# Mutating a minibinder against a PqqD family protein

The target was a PqqD family protein from the unclassified Parcubacteria group.

Target sequence: MKTKKAPSKKDDFLKRIPKATKEFLFKPNVYLRKGRGVESGVIVNLNTGRYYTINPTGEKIWLAINGKRTVYIIASMIAKHFSVPKDRVLQDVLSVMQTFEKAGLIRWQVKR

Starting minibinder: PPSAEEREFRRSQGGPNFALSPSSDKPFVRAALQWALDFVRNNPVGDRARKVRILERLIREVDAQ

Predicted complex (target, then binder):
Amino acid sequence: MKTKKAPSKKDDFLKRIPKATKEFLFKPNVYLRKGRGVESGVIVNLNTGRYYTINPTGEKIWLAINGKRTVYIIASMIAKHFSVPKDRVLQDVLSVMQTFEKAGLIRWQVKR
Amino acid sequence: PPSAEEREFRRSQGGPNFALSPSSDKPFVRAALQWALDFVRNNPVGDRARKVRILERLIREVDAQ
């Protein structure tokens, strides 16, 4: 009997490559009056007709998505940007990616 | 204890509602939607009429809140 080692959920996500849907508009909040980092921009999903606000961390993750970088690479960029060890932010990056997927803002590149 | 950088990272997350803020800054959202509408009206975009209808509806919804 062959026992197939199932990859962990984290390992599966780390290798995935997110790509933003083409039907969006994003407006960063360049006029936040109080300097709080709670709401950093608005993304409109033109396929669903919904809009979303995002926080500064979500914005940095969103802007790192280019259809070529894996989740692992994006997490590395976020850790470097905030000067925080990658293992301390990885679950947060995975959670944000799942939020983007559920909102229909990203899809996953087909593996070749 | 967490570093100043880690504290800033946690603060900047604002919780899990990254893309689904329930109307915390309506003037900002309204301005962003108006900007998007102006962009769609004035730039070469595909499916302009549908995008304009969506954005106008969203603006009416924000104005009605």

All structures were predicted, and every change in binding was computed from them rather than measured.

## Step 1

The binder received proline in place of Gln13 and glutamate in place of Phe18, both in a loop. Gln13 had contacted target Asn55, Thr57 and Asp92, while Phe18 only grazed the surface.

The variant showed better predicted binding and became the baseline. Both new residues made backbone hydrogen bonds to target Asn55. Proline may have stiffened the loop, and glutamate may have suited an exposed site.

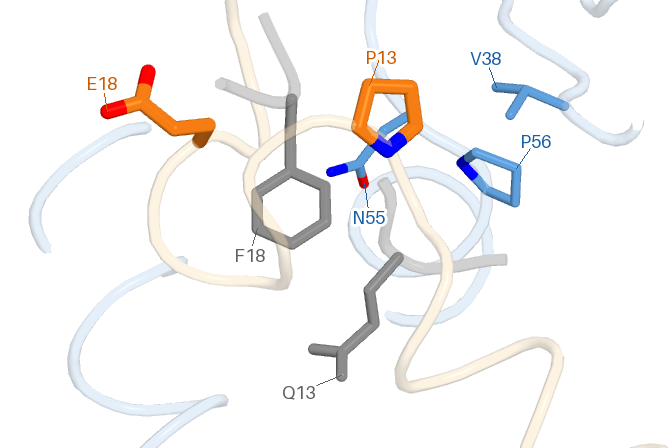
Binder Pro13 and Glu18 (orange) replace Gln13 and Phe18 (gray) near target Val38, Asn55 and Pro56 (blue). These views use one predicted model apiece and draw its polar contacts as dashes; the text counts only contacts that most of the models share.

## Step 2

Aspartate went in place of Glu8, which had brushed target Pro56 and Thr57, and asparagine in place of Leu58, which had packed helix 3 against target Gly49 and Tyr51.

Here the mutations lowered predicted binding. Asn58 hydrogen-bonded to the target's Gly49 backbone but left Tyr51, probably a poor trade for nonpolar packing.

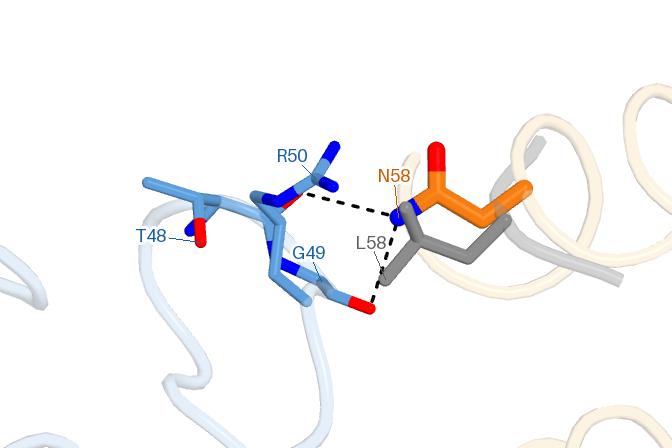
Asparagine in place of binder Leu58, near target Thr48, Gly49 and Arg50.

## Step 3

This step put isoleucine in place of Arg11, tyrosine in place of Pro13 and tryptophan in place of Leu58. The originals had respectively grazed target Gly37, hydrogen-bonded to Asn55, and rested on Gly49 and Tyr51.

Against the baseline, predicted binding was far weaker. The binder could not be placed reliably, so no contacts explained the loss.

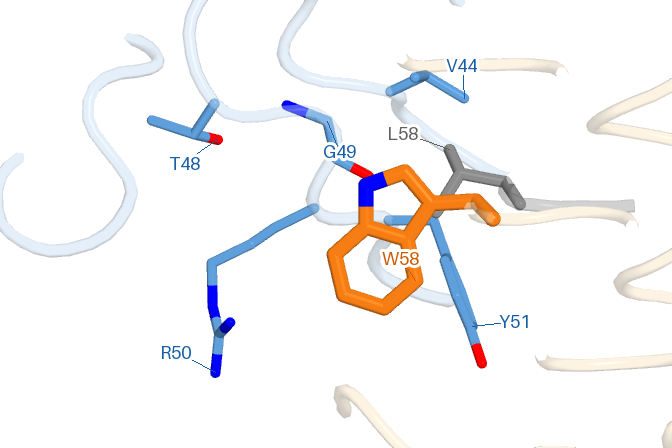
Tryptophan in place of binder Leu58, near target Val44, Gly49 and Tyr51.

## Step 4

The binder took tyrosine in place of Phe9, phenylalanine in place of Leu20 and methionine in place of Ile54. Phe9, in helix 1, had occupied a target pocket including Thr57, Phe82, Val89 and Asp92. Leu20 had touched the target patch around Tyr52 and Phe100, and Ile54 had met target Gly49.

The variant showed better modelled binding and was carried forward. Tyr9 added a hydrogen bond to target Asp92, Phe20 reached target Ala103 and Leu105, and Met54 reached target Leu46. Any of these could have helped.

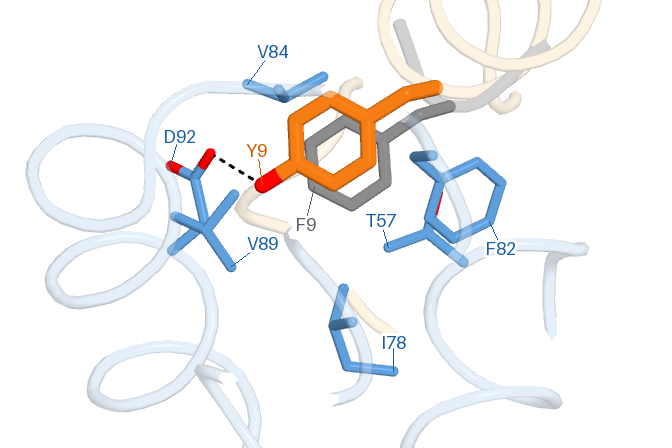
Tyrosine in place of binder Phe9, among target Thr57, Phe82, Val89 and Asp92.

## Step 5

Valine went in place of Glu5, which had leaned on target Phe82, and asparagine in place of Ser21, whose backbone had paired with target Thr53.

The mutations reduced computed binding. The binder shifted and neither new residue held a steady contact, which probably accounted for the decline.

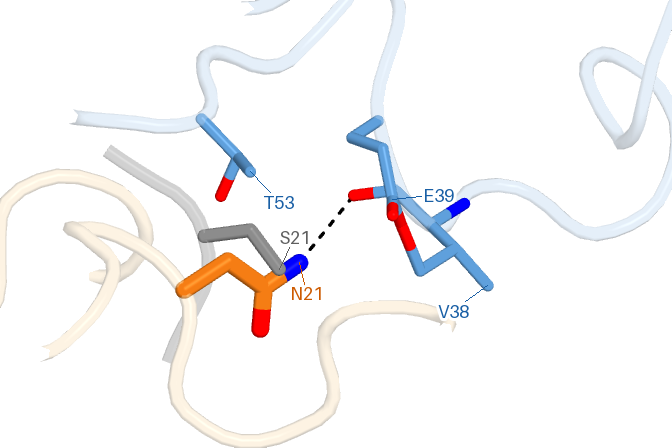
Asparagine in place of binder Ser21, near target Val38, Glu39 and Thr53.

## Step 6

This step put glycine in place of Ala19, alanine in place of Ser24 and serine in place of Ala36. Ala19 had hydrogen-bonded to target Asn55 and touched Val96 and Phe100; the others made only glancing contacts.

Variant and baseline were predicted to bind about equally, and the baseline stayed. The pose moved, with binder Pro16 taking over target Tyr52 and Thr99 from binder Phe20, apparently an even exchange.

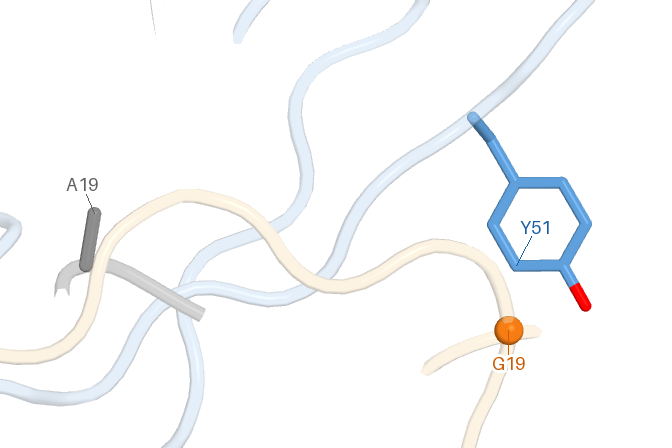
Glycine in place of binder Ala19, near target Tyr51.

## Step 7

Glycine again went in place of Ala19, the backbone partner of target Asn55, now with tyrosine in place of Phe39, which had rested on target Leu25 from helix 2.

This variant showed better predicted binding and became the baseline. Gly19 made backbone hydrogen bonds to target Tyr51 and Thr53, binder Pro16 again displaced Phe20, and Tyr39 stayed on target Leu25. Glycine's flexibility may have let the loop pair with the target strand, though it had brought no net gain in step 6.

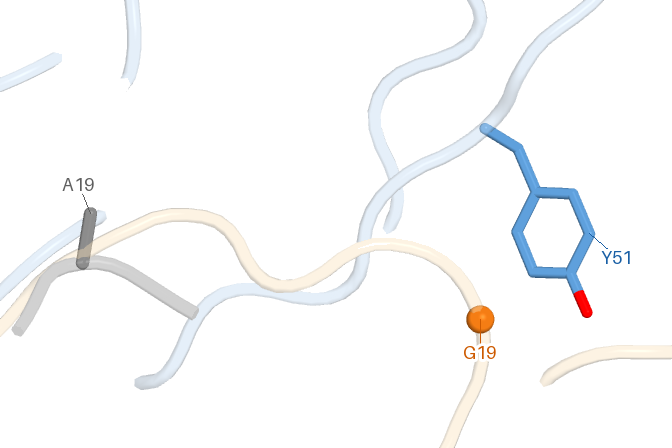
Glycine in place of binder Ala19, beside target Tyr51.

## Step 8

The loop received threonine in place of Gly15, which had skimmed target Thr53, Ile54 and Val96, and alanine in place of Ser24, which had no stable partner.

Here the pair lowered modelled binding. Thr15 met target Thr99, but binder Asn17 and Gly19 lost hydrogen bonds to target Thr53, perhaps outweighing that gain.

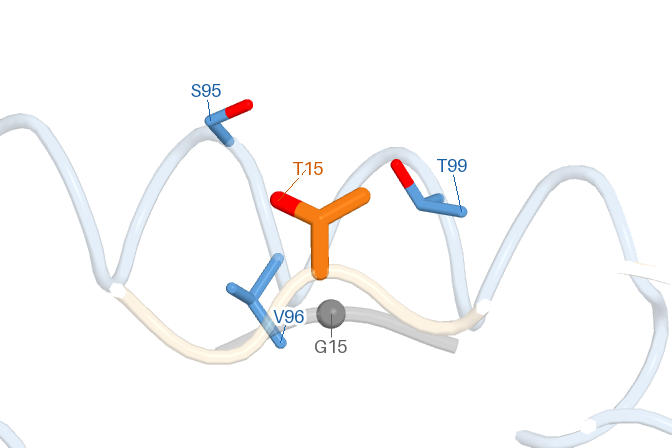
Threonine in place of binder Gly15, near target Ser95, Val96 and Thr99.

## Step 9

The mutations were leucine in place of Phe20, alanine in place of Ser24 and serine in place of Ala36. None of the originals had more than a faint target contact.

The variant was predicted to bind more weakly than the baseline. Leu20 settled on target Tyr52, Ile54 and Thr99 as the pose shifted. Binder Pro16 left that patch, suggesting that the two competed for it.

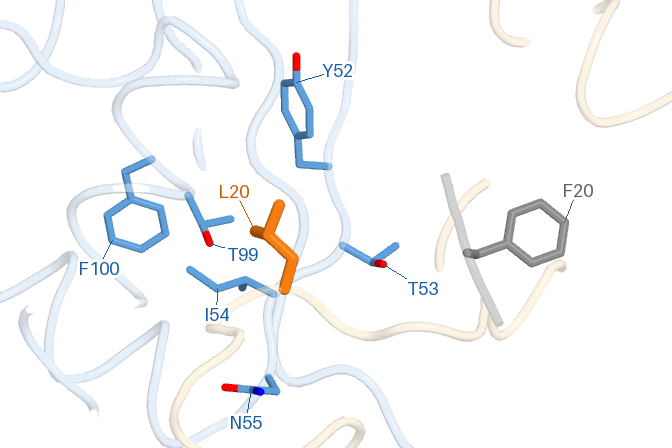
Leucine in place of binder Phe20, near target Tyr52, Ile54 and Thr99.

## Step 10

This step combined threonine in place of Gly15, leucine in place of Phe20 and serine in place of Ala36. All three originals had touched the target only lightly.

The variant showed better computed binding and became the baseline. Thr15 packed against target Thr99, while Leu20 and Ser36 stayed peripheral. The loop kept its hydrogen bonds to target Thr53, which may have let the new packing count. Each mutation had previously appeared only alongside Ala24, a possible liability.

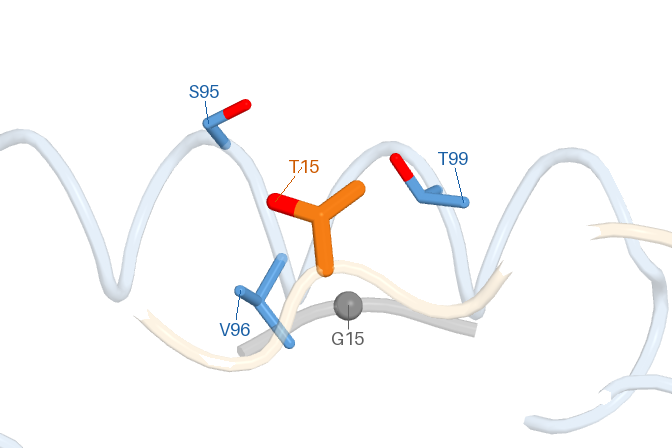
Threonine in place of binder Gly15, beside target Ser95, Val96 and Thr99.

## Step 11

Alanine went in place of Ser24, by now hydrogen-bonded to target Glu39, and methionine in place of Leu58, which lay against target Tyr51.

The mutations lowered predicted binding. Met58 added contacts with target Val44 and Gly49, but Ala24 lacked the hydroxyl for the polar link, and binder Glu18 stopped packing against target Arg50. Those losses may have dominated.

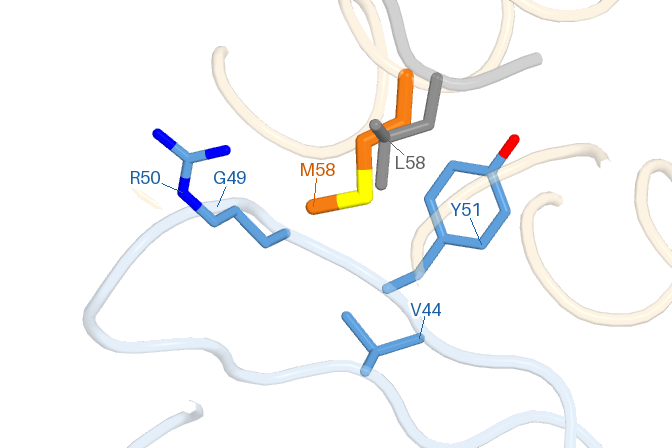
Methionine in place of binder Leu58, near target Val44, Gly49 and Tyr51.

## Step 12

The binder took aspartate in place of Glu8 and glycine in place of both Leu20 and Leu33. Glu8 had touched target Pro56; Leu33 had packed against target Tyr51, which Leu20 merely brushed.

Relative to the baseline, modelled binding was far weaker. Asp8 and Gly33 held no steady contacts, and the pose moved. Glycine at 33 removed nonpolar packing and may also have destabilized helix 2.

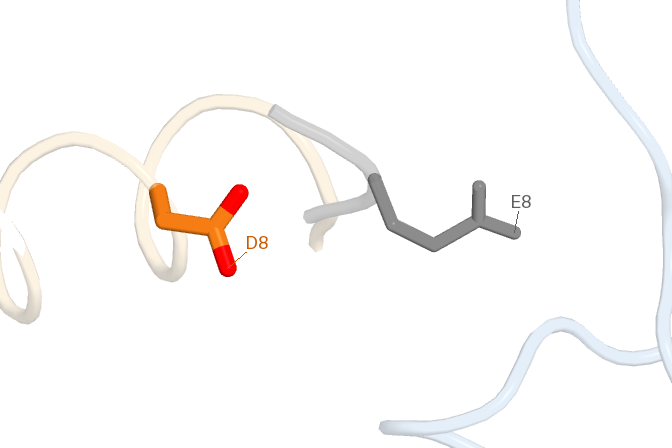
Aspartate in place of binder Glu8, with no target residue close enough to show.

## Step 13

Two reversions put glycine in place of Thr15, which had touched target Thr99, and isoleucine in place of Met54, which had spanned target Leu46 and Gly49.

The variant showed much poorer predicted binding. Gly15 gained a backbone hydrogen bond to target Asn55, but these positions lost their packing against target Thr99 and Leu46. Threonine's bulk, methionine's reach or both probably mattered.

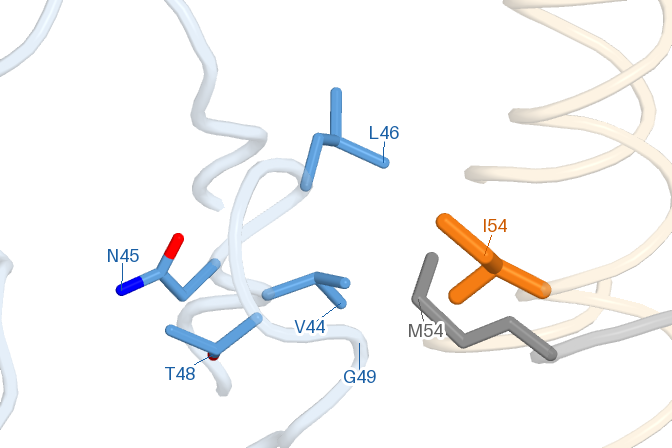
Isoleucine in place of binder Met54, near target Leu46 and Gly49.

## Step 14

Isoleucine went in place of Glu8, and histidine in place of both Tyr9 and Phe28. Glu8 had met target Pro56, Tyr9 had filled the pocket by target Asp92, and Phe28 had covered target Val30, Val38 and Ser40.

Here computed binding fell sharply. The binder shifted, and all three positions largely lost contact. Histidine was probably too small and polar for one or both aromatic sites.

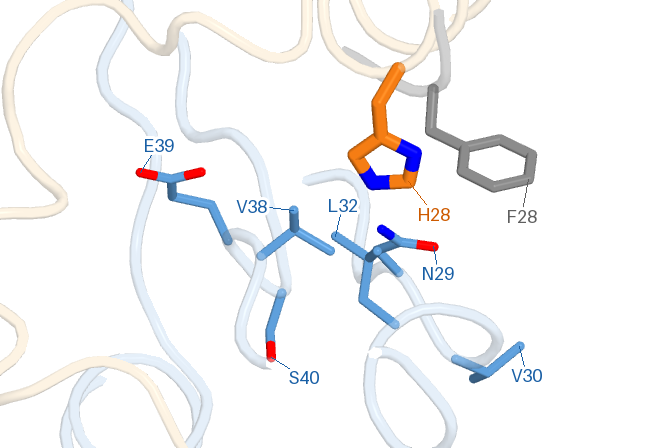
Histidine in place of binder Phe28, near target Val30, Val38 and Ser40.

## Step 15

This step put tyrosine in place of Glu6, leucine in place of Tyr9 and glycine in place of binder Arg50. Glu6 had skirted the pocket holding Tyr9, and Arg50 had hydrogen-bonded to the backbone of target Leu46.

The variant was expected to bind far more weakly than the baseline. Tyr6 took over the hydrogen bond to target Asp92, Leu9 moved toward target Asn55, and Gly50 lost contact. The relocated ring apparently could not offset the losses.

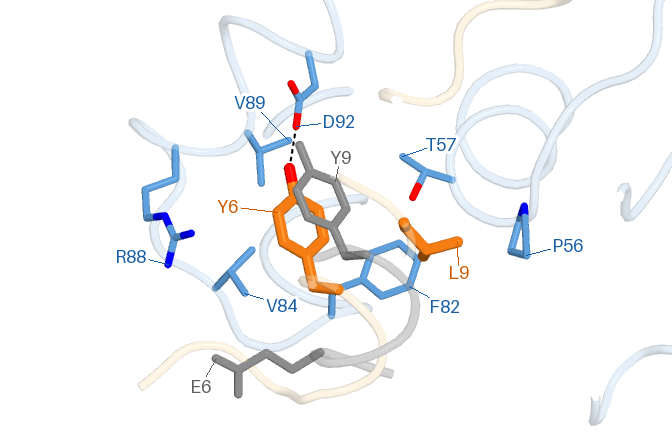
Leucine in place of binder Tyr9 and tyrosine in place of Glu6, near target Thr57, Phe82 and Asp92.

## Step 16

Leucine went in place of the pocket residue Tyr9, and isoleucine in place of Met54, which had contacted target Leu46 and Gly49.

The variant showed far poorer modelled binding. In a shifted pose, Ile54 kept both partners, but Leu9 retained only target Thr57 and Phe82. An underfilled pocket and the missing hydrogen bond were likely contributors.

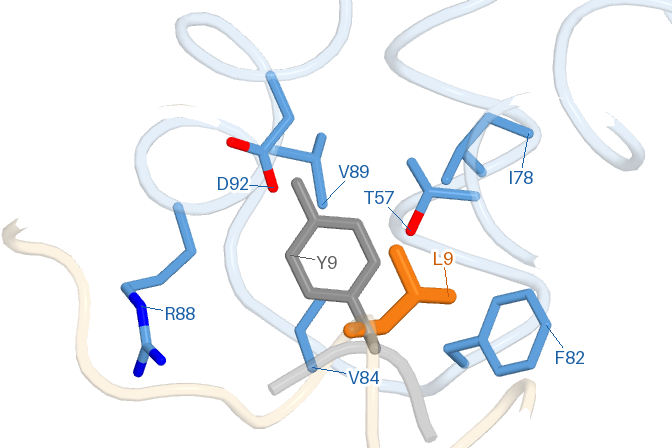
Leucine in place of binder Tyr9, near target Thr57, Phe82 and Asp92.

## Step 17

The binder received tryptophan in place of Tyr9, the partner of target Asp92, and isoleucine in place of Leu58, the neighbor of target Tyr51.

The pair lowered predicted binding. Trp9 kept the pocket contacts and hydrogen bond and added target Ile61, while Ile58 added target Gly49. The contacts did not explain the decline.

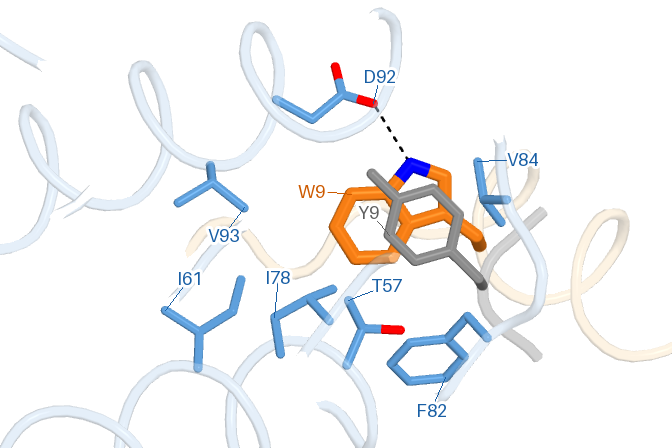
Tryptophan in place of binder Tyr9, among target Ile61, Phe82 and Asp92.

## Step 18

The mutations were proline in place of Tyr9, phenylalanine in place of Gly19 and histidine in place of Ser23. Tyr9 had filled the pocket, Gly19 had hydrogen-bonded to target Tyr51 and Thr53, and Ser23 had grazed target Glu39.

Against the baseline, computed binding was far weaker. Pro9 left the pocket and may have disrupted helix 1. The loop rearranged, bringing Phe19 onto target Asn55, Thr57 and Asp92 at the expense of its strand pairing, while His23 made little contact.

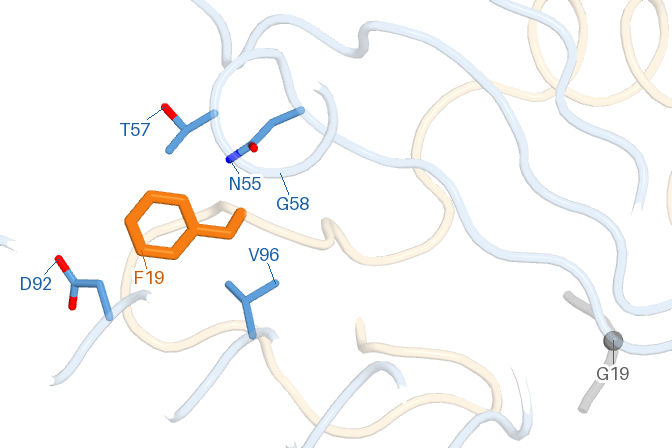
Phenylalanine in place of binder Gly19, near target Asn55, Thr57, Asp92 and Val96.

## The best design and what the target favored

The step 10 design was best overall, with far better predicted binding than the start. It carried Tyr9, Pro13, Thr15, Glu18, Gly19, Ser36, Tyr39 and Met54, and its interface was modelled with confidence.

Final sequence: PPSAEEREYRRSPGTPNEGLSPSSDKPFVRAALQWSLDYVRNNPVGDRARKVRMLERLIREVDAQ

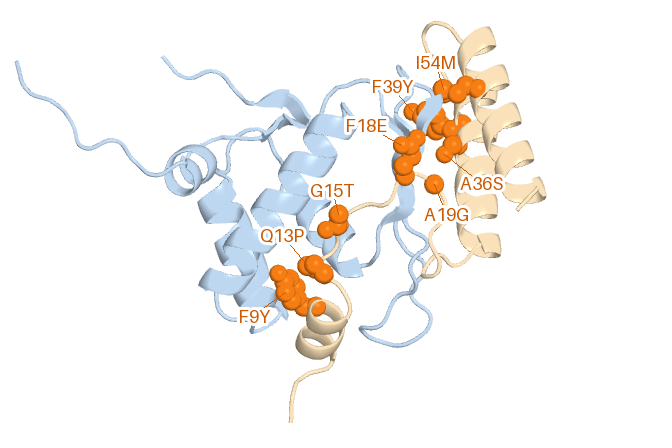
The final complex, with the target pale blue, the binder pale orange and side chains differing from the start as orange spheres.

Because mutations always came in groups, preferences at single positions remained inferences. In helix 1, the predictions favored tyrosine at binder position 9. Its ring lay among target Ile78, Phe82, Val84 and Val89, and it hydrogen-bonded to target Asp92.

In the loop, they favored proline at 13, compact Thr15 and Pro16 against target Thr99, and Asn17 and Gly19 pairing their backbones with target Thr53 and Tyr51. Acidic Glu18 formed a salt bridge with target Arg50, and Ser24 offered a hydrogen bond to target Glu39.

Helices 2 and 3 were best served by a largely nonpolar face: Phe28 on target Val30 and Val38, Tyr39 on target Leu25, Leu33 and Leu58 on target Tyr51, and long, flexible Met54 on target Leu46.

The predictions argued against replacing Tyr9, putting polar residues or glycine on that nonpolar face, and removing the Ser24 hydroxyl. Extra contacts alone did not ensure better predicted binding, especially when they came at the cost of the loop's hydrogen bonds.